The target was a bacterial recombinase domain-containing protein.

Target sequence: MPKDEFDFEDPFELNGMAFLTEEDTTNDMAECFIEEFMWMGYGHKQILALFRNPHYVGPNMALAKRGEPFIRELISDVFARRGKTVTWKGA

Starting nanobody, numbered sequentially along the chain: QVQLQESGGGLVQPGGSLRLSCAASGTPIRNLYMGWYRQAPGKERELVASISSRGTTKYAESVEGRFTISRDNVKNTLYLQMNSLKPEDTAMYYCRDFFYASWGQGTQVTVSS

Backbone model:
């Protein structure tokens, strides 16, 4: 089942709104948080634990608003962009 | 934690420019996701610009092309360059760090003829 790469080649329709939104800002902030700790050598499960830490008020609120499945997927996506496949089973 | 203090606000004529500064202490800002908000009297606080730790910037439609967010990691200071100012830009401007949810105390910008 070949993927339809045409969706990939028309990103403009997915990004028709180039300006700030609260949802986009929350997602961008969470992604940046993941990248900073991955850069410091944290594993994906450790980073999820950081989202649960109320000391990191912004990421903690993002977890509360989006839910854990969303944050896990975002962590997985960030790691995948660096060539790292992560597994959540057996945490 | 990070402590934030804004400065650089003032009274300016329409079409003028101002540069706001947000001095940070306690944590290097190079690792933070930060932004500038503004609040006009009787309105809700709105995000006008953001900058990621990697330097990616985004802007509200109302300020795109006129405002520029930047930072100096050596001085640990976030900036907002505001050009082509309009009366609608009149507001208290606040610096924010999104990781710790820290706010500065604000600096007033007033644009009037």
């Amino acid at each position: 089942m070949p993927k339809d790469e045409f969706d990939f080649e028309d990103p403009f329709e997915l990004n028709g709104m180039a300006f700030l939104t609260e949802e986009d800002t929350t997602n961008d902030m969470a992604e940046c948080f993941i990248e900073e700790f991955m850069w410091m050598g944290y594993g994906h499960k450790q980073i999820l634990a950081l989202f649960r830490n109320p000391h990191y008020v912004g990421p903690n609120m993002a977890l509360a608003k989006r839910g854990e499945p969303f944050i896990r997927e975002l962590i997985s996506d960030v790691f995948a962009r660096r060539g790292k496949t992560v597994t959540w089973k057996g945490a | 934690q990070v402590q934030l203090q804004e400065s650089g606000g003032g009274l300016v004529q329409p079409g003028g420019s101002l540069r706001l500064s947000c001095a940070a202490s306690g944590t290097p800002i190079r690792n933070l996701y930060m932004g500038w908000y503004r609040q006009a009297p009787g309105k809700e606080r709105e995000l006008v610009a953001s900058i990621s730790s990697r330097g990616t910037t985004k802007y509200a439609e109302s300020v795109e092309g006129r405002f520029t967010i930047s930072r100096d990691n050596v001085k640990n200071t976030l900036y907002l360059q505001m050009n082509s100012l309009k009366p609608e830009d009149t507001a208290m401007y606040y610096c924010r760090d999104f990781f710790y949810a820290s706010w500065g105390q604000g600096t007033q910008v007033t644009v009037s003829s």

All structures and binding effects described here were predicted by computation, not measured.

## Round 1: F99→Y

In the F99→Y variant, the predicted interaction with the target was roughly preserved. In CDR3, F99 had packed against target M29, C32 and F33, with backbone hydrogen bonds to target V57 and G58. Tyrosine lost the C32 contact but kept the rest and hydrogen-bonded to the target F33 backbone. Elsewhere, binder Y33 gained a hydrogen bond to target D28 as binder K58 lost its salt bridge there. Gains and losses may have cancelled, and the starting design remained the lead.

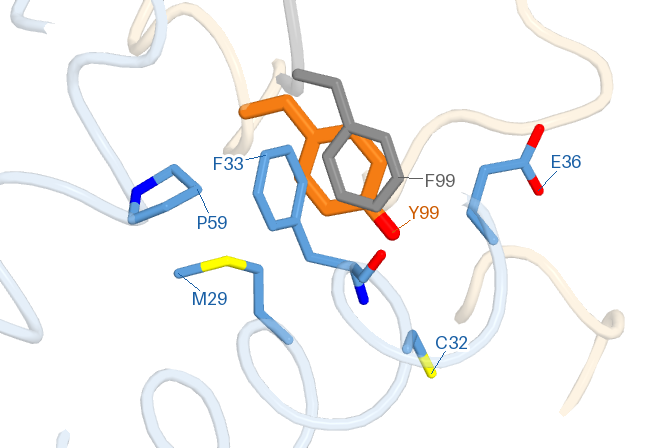
F99→Y near target M29, C32 and F33, with the old side chain gray, the new one orange and target residues blue. These views use one predicted model apiece and draw its polar contacts as dashes; the text counts only contacts that most of the models share.

## Round 2: F98→Y

The computed verdict on F98→Y was detrimental. Both rings packed against target T25 and M29 from CDR3, so the contacts did not explain the decline. Possibly the added hydroxyl was costly to shield from water.

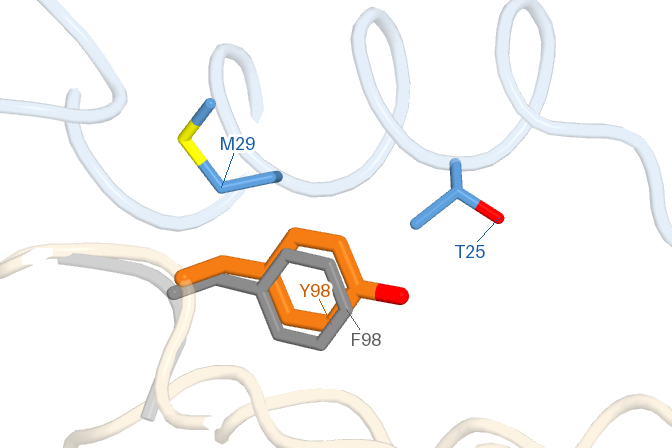
F98→Y beside target T25 and M29.

## Round 3: Y33→D + F99→M

Adding Y33→D + F99→M was expected to make binding much weaker. In CDR1, Y33 had covered target T25, D28, M29 and C32. The binder adopted a different pose, with D33 meeting target F37 and Y56, and M99 packing against H55 and Y56 while keeping its backbone bonds. Losing both aromatic rings probably undermined the original fit, though their effects could not be separated.

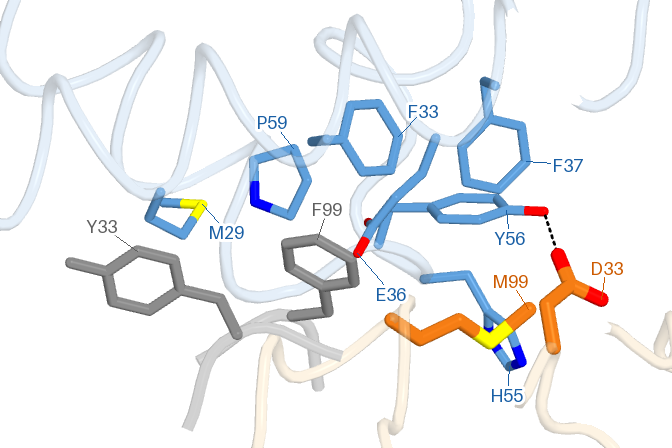
Y33→D + F99→M with target M29, F33, F37, H55 and Y56.

## Round 4: Y59→H + F98→Y

Modelled binding deteriorated after Y59→H + F98→Y. In CDR2, Y59 had formed a backbone hydrogen bond with target L20, whereas histidine only grazed F19 and L20. Y98 kept its packing and made a backbone bond to target G58. Since F98→Y alone had also been unfavorable, the histidine's contribution was unclear.

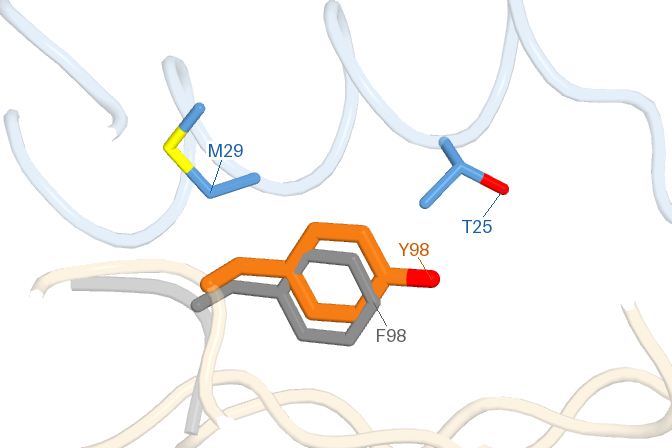
The F98→Y substitution of this pair, with target T25 and M29.

## Round 5: R54→L

In the R54→L variant, the predicted interaction was weakened. Both side chains at this CDR2 position only brushed target E35, so direct contacts offered little explanation. Removing a positive charge near an acidic surface may have cost longer-range attraction.

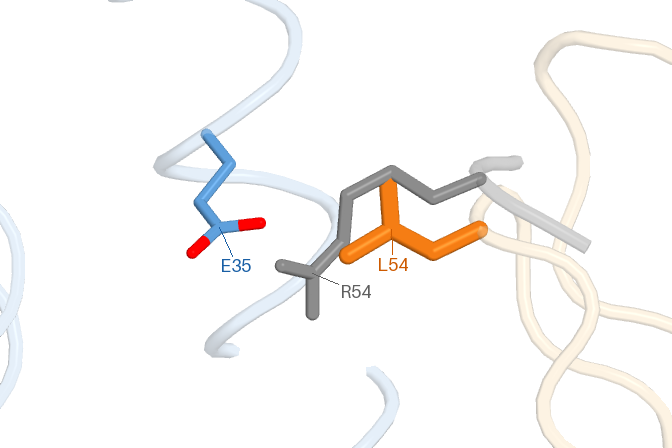
R54→L near target E35.

## Round 6: F99→L

F99→L was computed to be detrimental. Leucine kept the backbone bonds and the contact with target F33, but exchanged M29 and C32 for Y56 and P59. Binder N31 also lost its hydrogen bond to target E36. The smaller, branched side chain apparently filled this hydrophobic site less well than a phenyl ring.

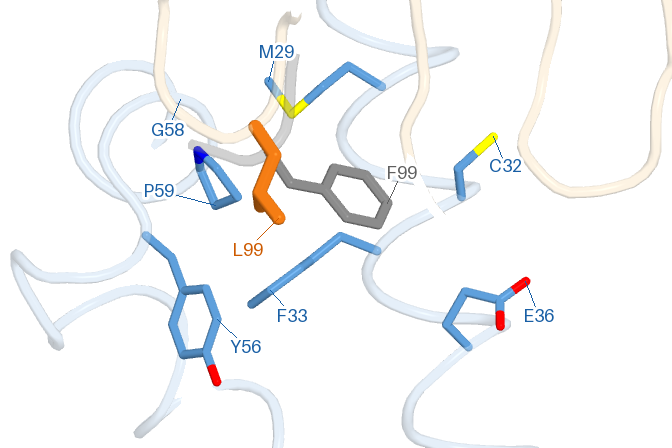
F99→L among target M29, C32, F33, Y56 and P59.

## Round 7: Y33→K + Y100→W

Introducing Y33→K + Y100→W was predicted to make binding far weaker. Y33 had lain against the target helix, and Y100 in CDR3 against target H55 and Y56. The variant could not be placed reliably on the target, leaving its contacts unknown and neither substitution individually accountable.

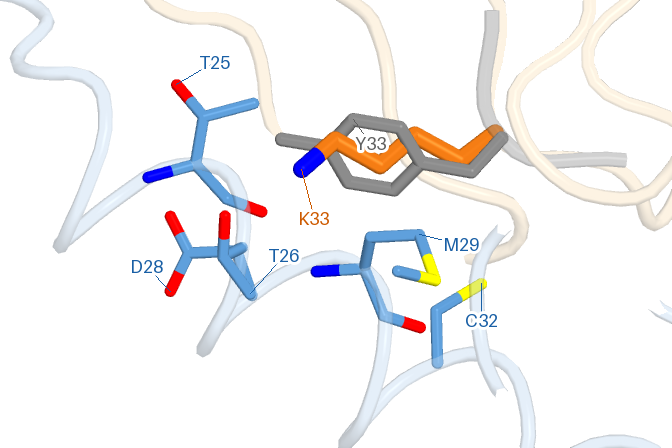
Y33→K overlaid on the earlier pose, with target T25, D28, M29 and C32.

## Round 8: Y33→I

Predicted binding deteriorated sharply after Y33→I, and again no dependable pose emerged. Hydrophobicity alone seemed insufficient to replace tyrosine, whose broad, flat ring had spanned target T25, D28, M29 and C32. This loss suggested that removing Y33 could also have accounted for rounds 3 and 7.

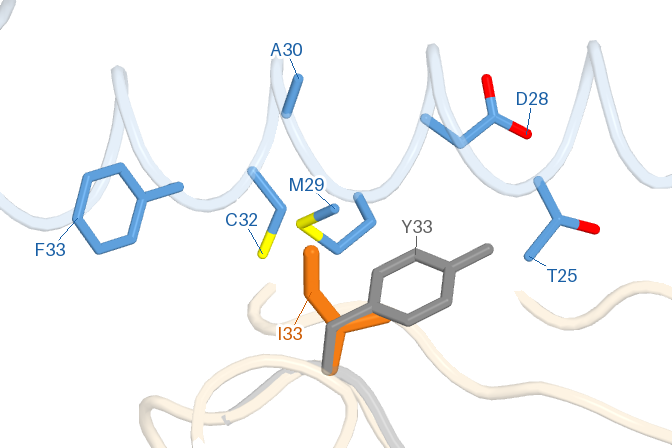
Y33→I superimposed on the earlier pose, with target T25, D28, M29 and C32.

## Round 9: A101→G

In the A101→G variant, the modelled interaction was strengthened, and it became the current lead. Alanine in CDR3 had packed against target V57, which glycine scarcely reached. Binder Y33 gained a hydrogen bond to target D28 while binder K58 lost its salt bridge, but that exchange had also occurred in round 1 without net benefit. Glycine's backbone freedom may instead have let the loop settle more comfortably.

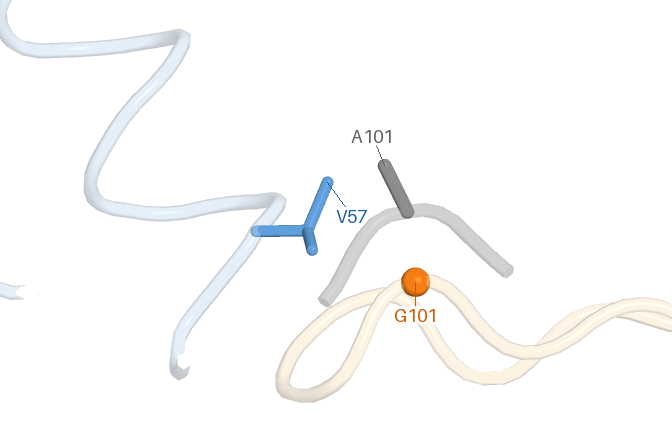
A101→G beside target V57.

## Round 10: F98→L + G101→Y

The computed verdict on F98→L + G101→Y was strongly detrimental. In the current lead, F98 packed against target T25 and M29 and made a backbone bond to G58; leucine only skimmed these residues. Y101 added packing against target V57, G58 and M61. Lost aromatic packing, new bulk in the loop, or both could have been responsible.

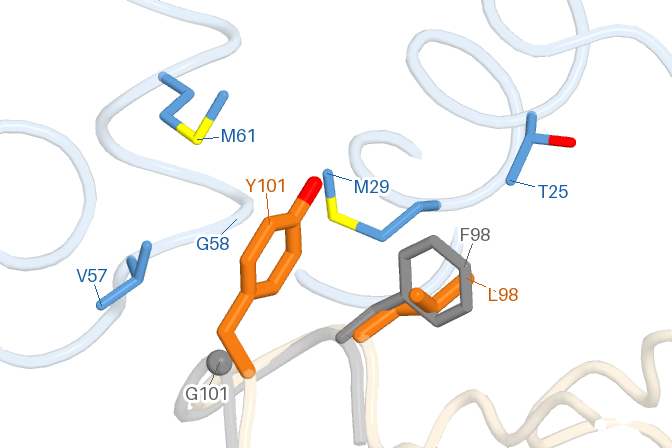
F98→L + G101→Y with target T25, M29, V57, G58 and M61.

## Round 11: Y33→R + R54→K

Adding Y33→R + R54→K was expected to make binding much weaker. In the current lead, Y33 both packed on the helix and hydrogen-bonded to target D28, while R54 formed salt bridges with D28 and E35. The variant had no trustworthy pose. Lysine retained the charge, so losing Y33 was the likelier cause, although R54→K was not tested alone.

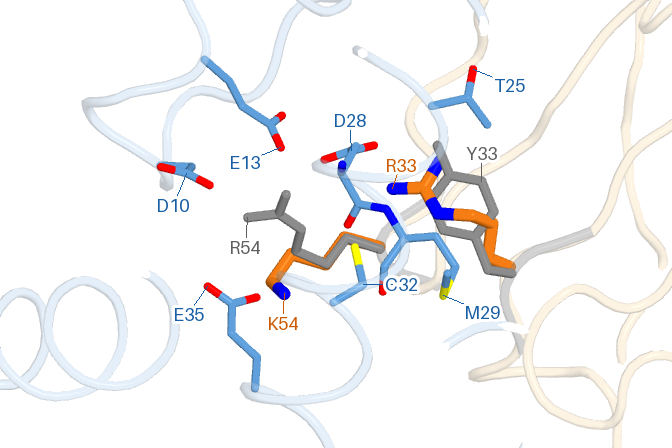
Y33→R + R54→K placed on the earlier pose, with target T25, D28, M29, C32 and E35.

## Round 12: F99→L

Modelled binding deteriorated markedly after F99→L, this time in the lead carrying G101. As in round 6, leucine gave up target M29 and C32 for Y56 and P59. Its backbone bonds survived, again suggesting that the ring's packing mattered in its own right.

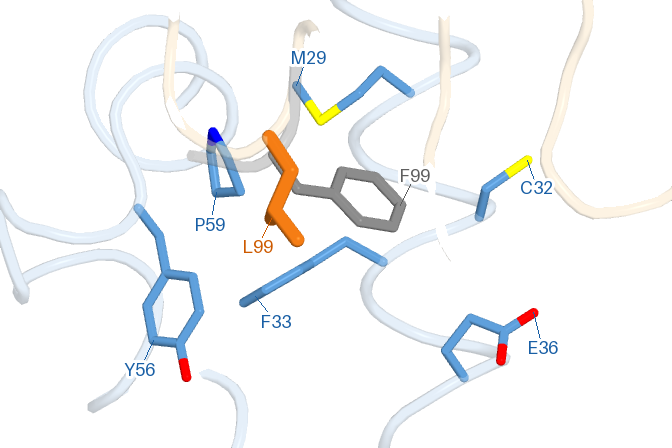
F99→L with target M29, C32, F33, Y56 and P59.

## Round 13: T57→A + Y100→R

In the T57→A + Y100→R variant, the predicted interaction was strengthened, and both substitutions joined the current lead. Binder position 57 in CDR2 made no consistent target contact before or after, and R100 packed against target H55 and Y56 as tyrosine had. Extra positive charge may have suited the acidic target, but the contacts did not explain the gain, and neither substitution could be credited alone.

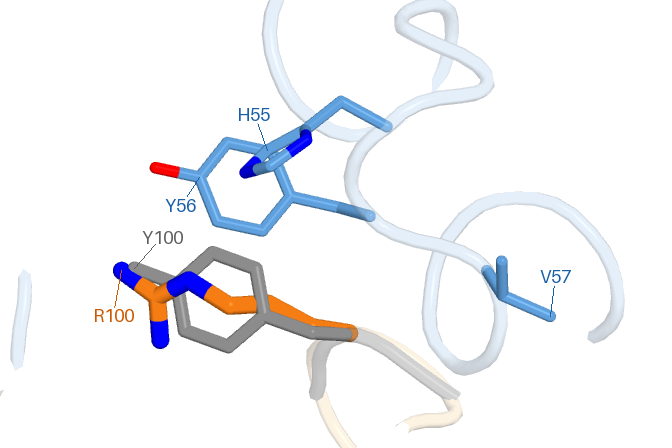
The Y100→R substitution beside target H55, Y56 and V57.

## Round 14: S52→P

S52→P was computed to be beneficial and was carried forward. Serine in CDR2 had lightly touched target D28 and C32, and proline grazed only C32, but the pose shifted. Binder N31 gained packing and a hydrogen bond with target E36, and binder R54 exchanged its salt bridge with E35 for one with E36. Binder Y33 lost its hydrogen bond to D28. Proline restricts the backbone and may have held CDR2 in a shape that favored engaging E36.

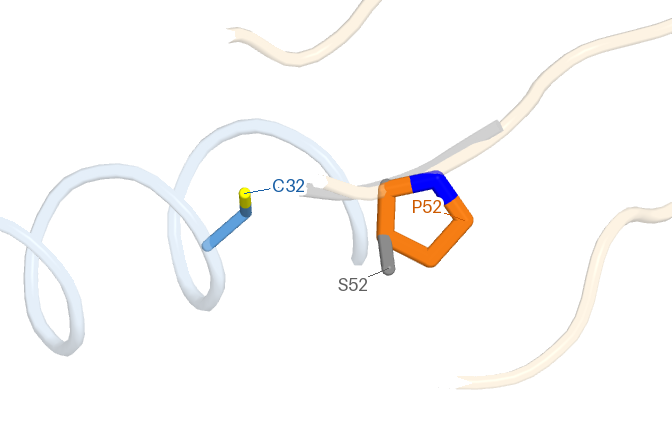
S52→P near target C32, with the previous binder overlaid on the new pose.

## Round 15: F99→W + G101→D

Introducing F99→W + G101→D was predicted to make binding far weaker. Tryptophan kept the phenylalanine's contacts and also reached target E36 and P59, while aspartate packed against V57. The wider contact did not explain the decline. The larger ring may have crowded the site, or aspartate may have been unfavorable beside a hydrophobic residue on an acidic target.

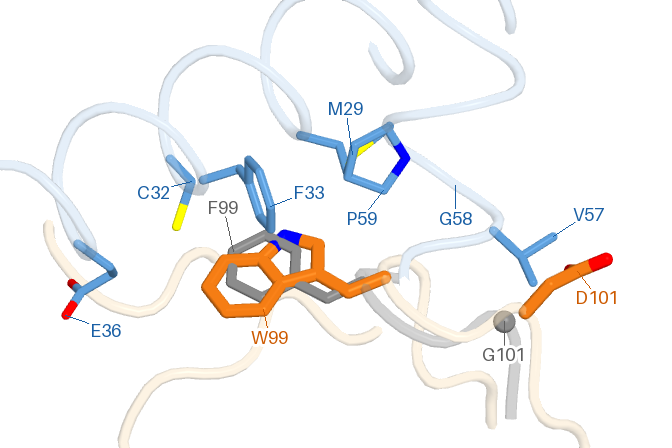
F99→W + G101→D with target M29, C32, F33, E36, V57 and P59.

## Round 16: N31→H

Predicted binding remained comparable after N31→H. In CDR1, histidine packed against and hydrogen-bonded to target E36 just as asparagine had, suggesting that either polar side chain could fill the role. The current lead kept N31.

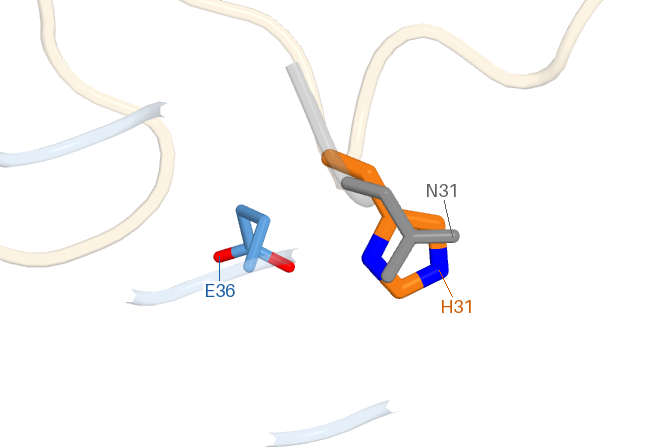
N31→H beside target E36.

## Final design and target preferences

The best design was the round 14 lead, carrying S52→P + T57→A + Y100→R + A101→G. Its predicted binding was far better than that of the starting nanobody, and its interface was modelled with confidence.

Final sequence: QVQLQESGGGLVQPGGSLRLSCAASGTPIRNLYMGWYRQAPGKERELVASIPSRGTAKYAESVEGRFTISRDNVKNTLYLQMNSLKPEDTAMYYCRDFFRGSWGQGTQVTVSS

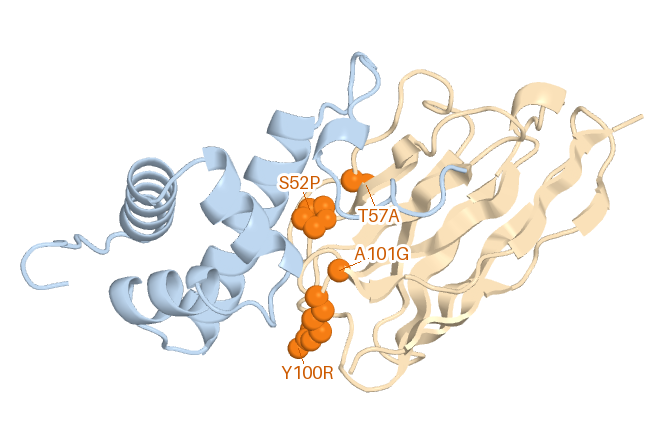
The final complex, with the target pale blue, the binder pale orange and side chains that differ from the start as orange spheres.

The predictions favored an aromatic core on the target's helical surface: binder Y33 across T25, D28, M29 and C32, binder F98 on T25 and M29, and phenylalanine or tyrosine at 99 against M29 and F33. Backbone hydrogen bonds tied this part of CDR3 to target V57 and G58.

Around that core, they favored polar and positive side chains. Binder N31 (or histidine), S53 and R54 engaged target E36, K58 paired with D28, and R100, introduced together with A57, hydrogen-bonded to H55. Proline at 52 and glycine at 101 helped despite little direct contact, probably through loop shape. Framework residues L47, E61 and E64, never varied, covered target F19 and L20.

The predictions argued most consistently against replacing Y33, and also against tyrosine at 98 and leucine at 54 or 99. Leucine at 98, methionine or tryptophan at 99, and tyrosine or aspartate at 101 appeared only in unfavorable pairs, so they were suspect rather than individually excluded.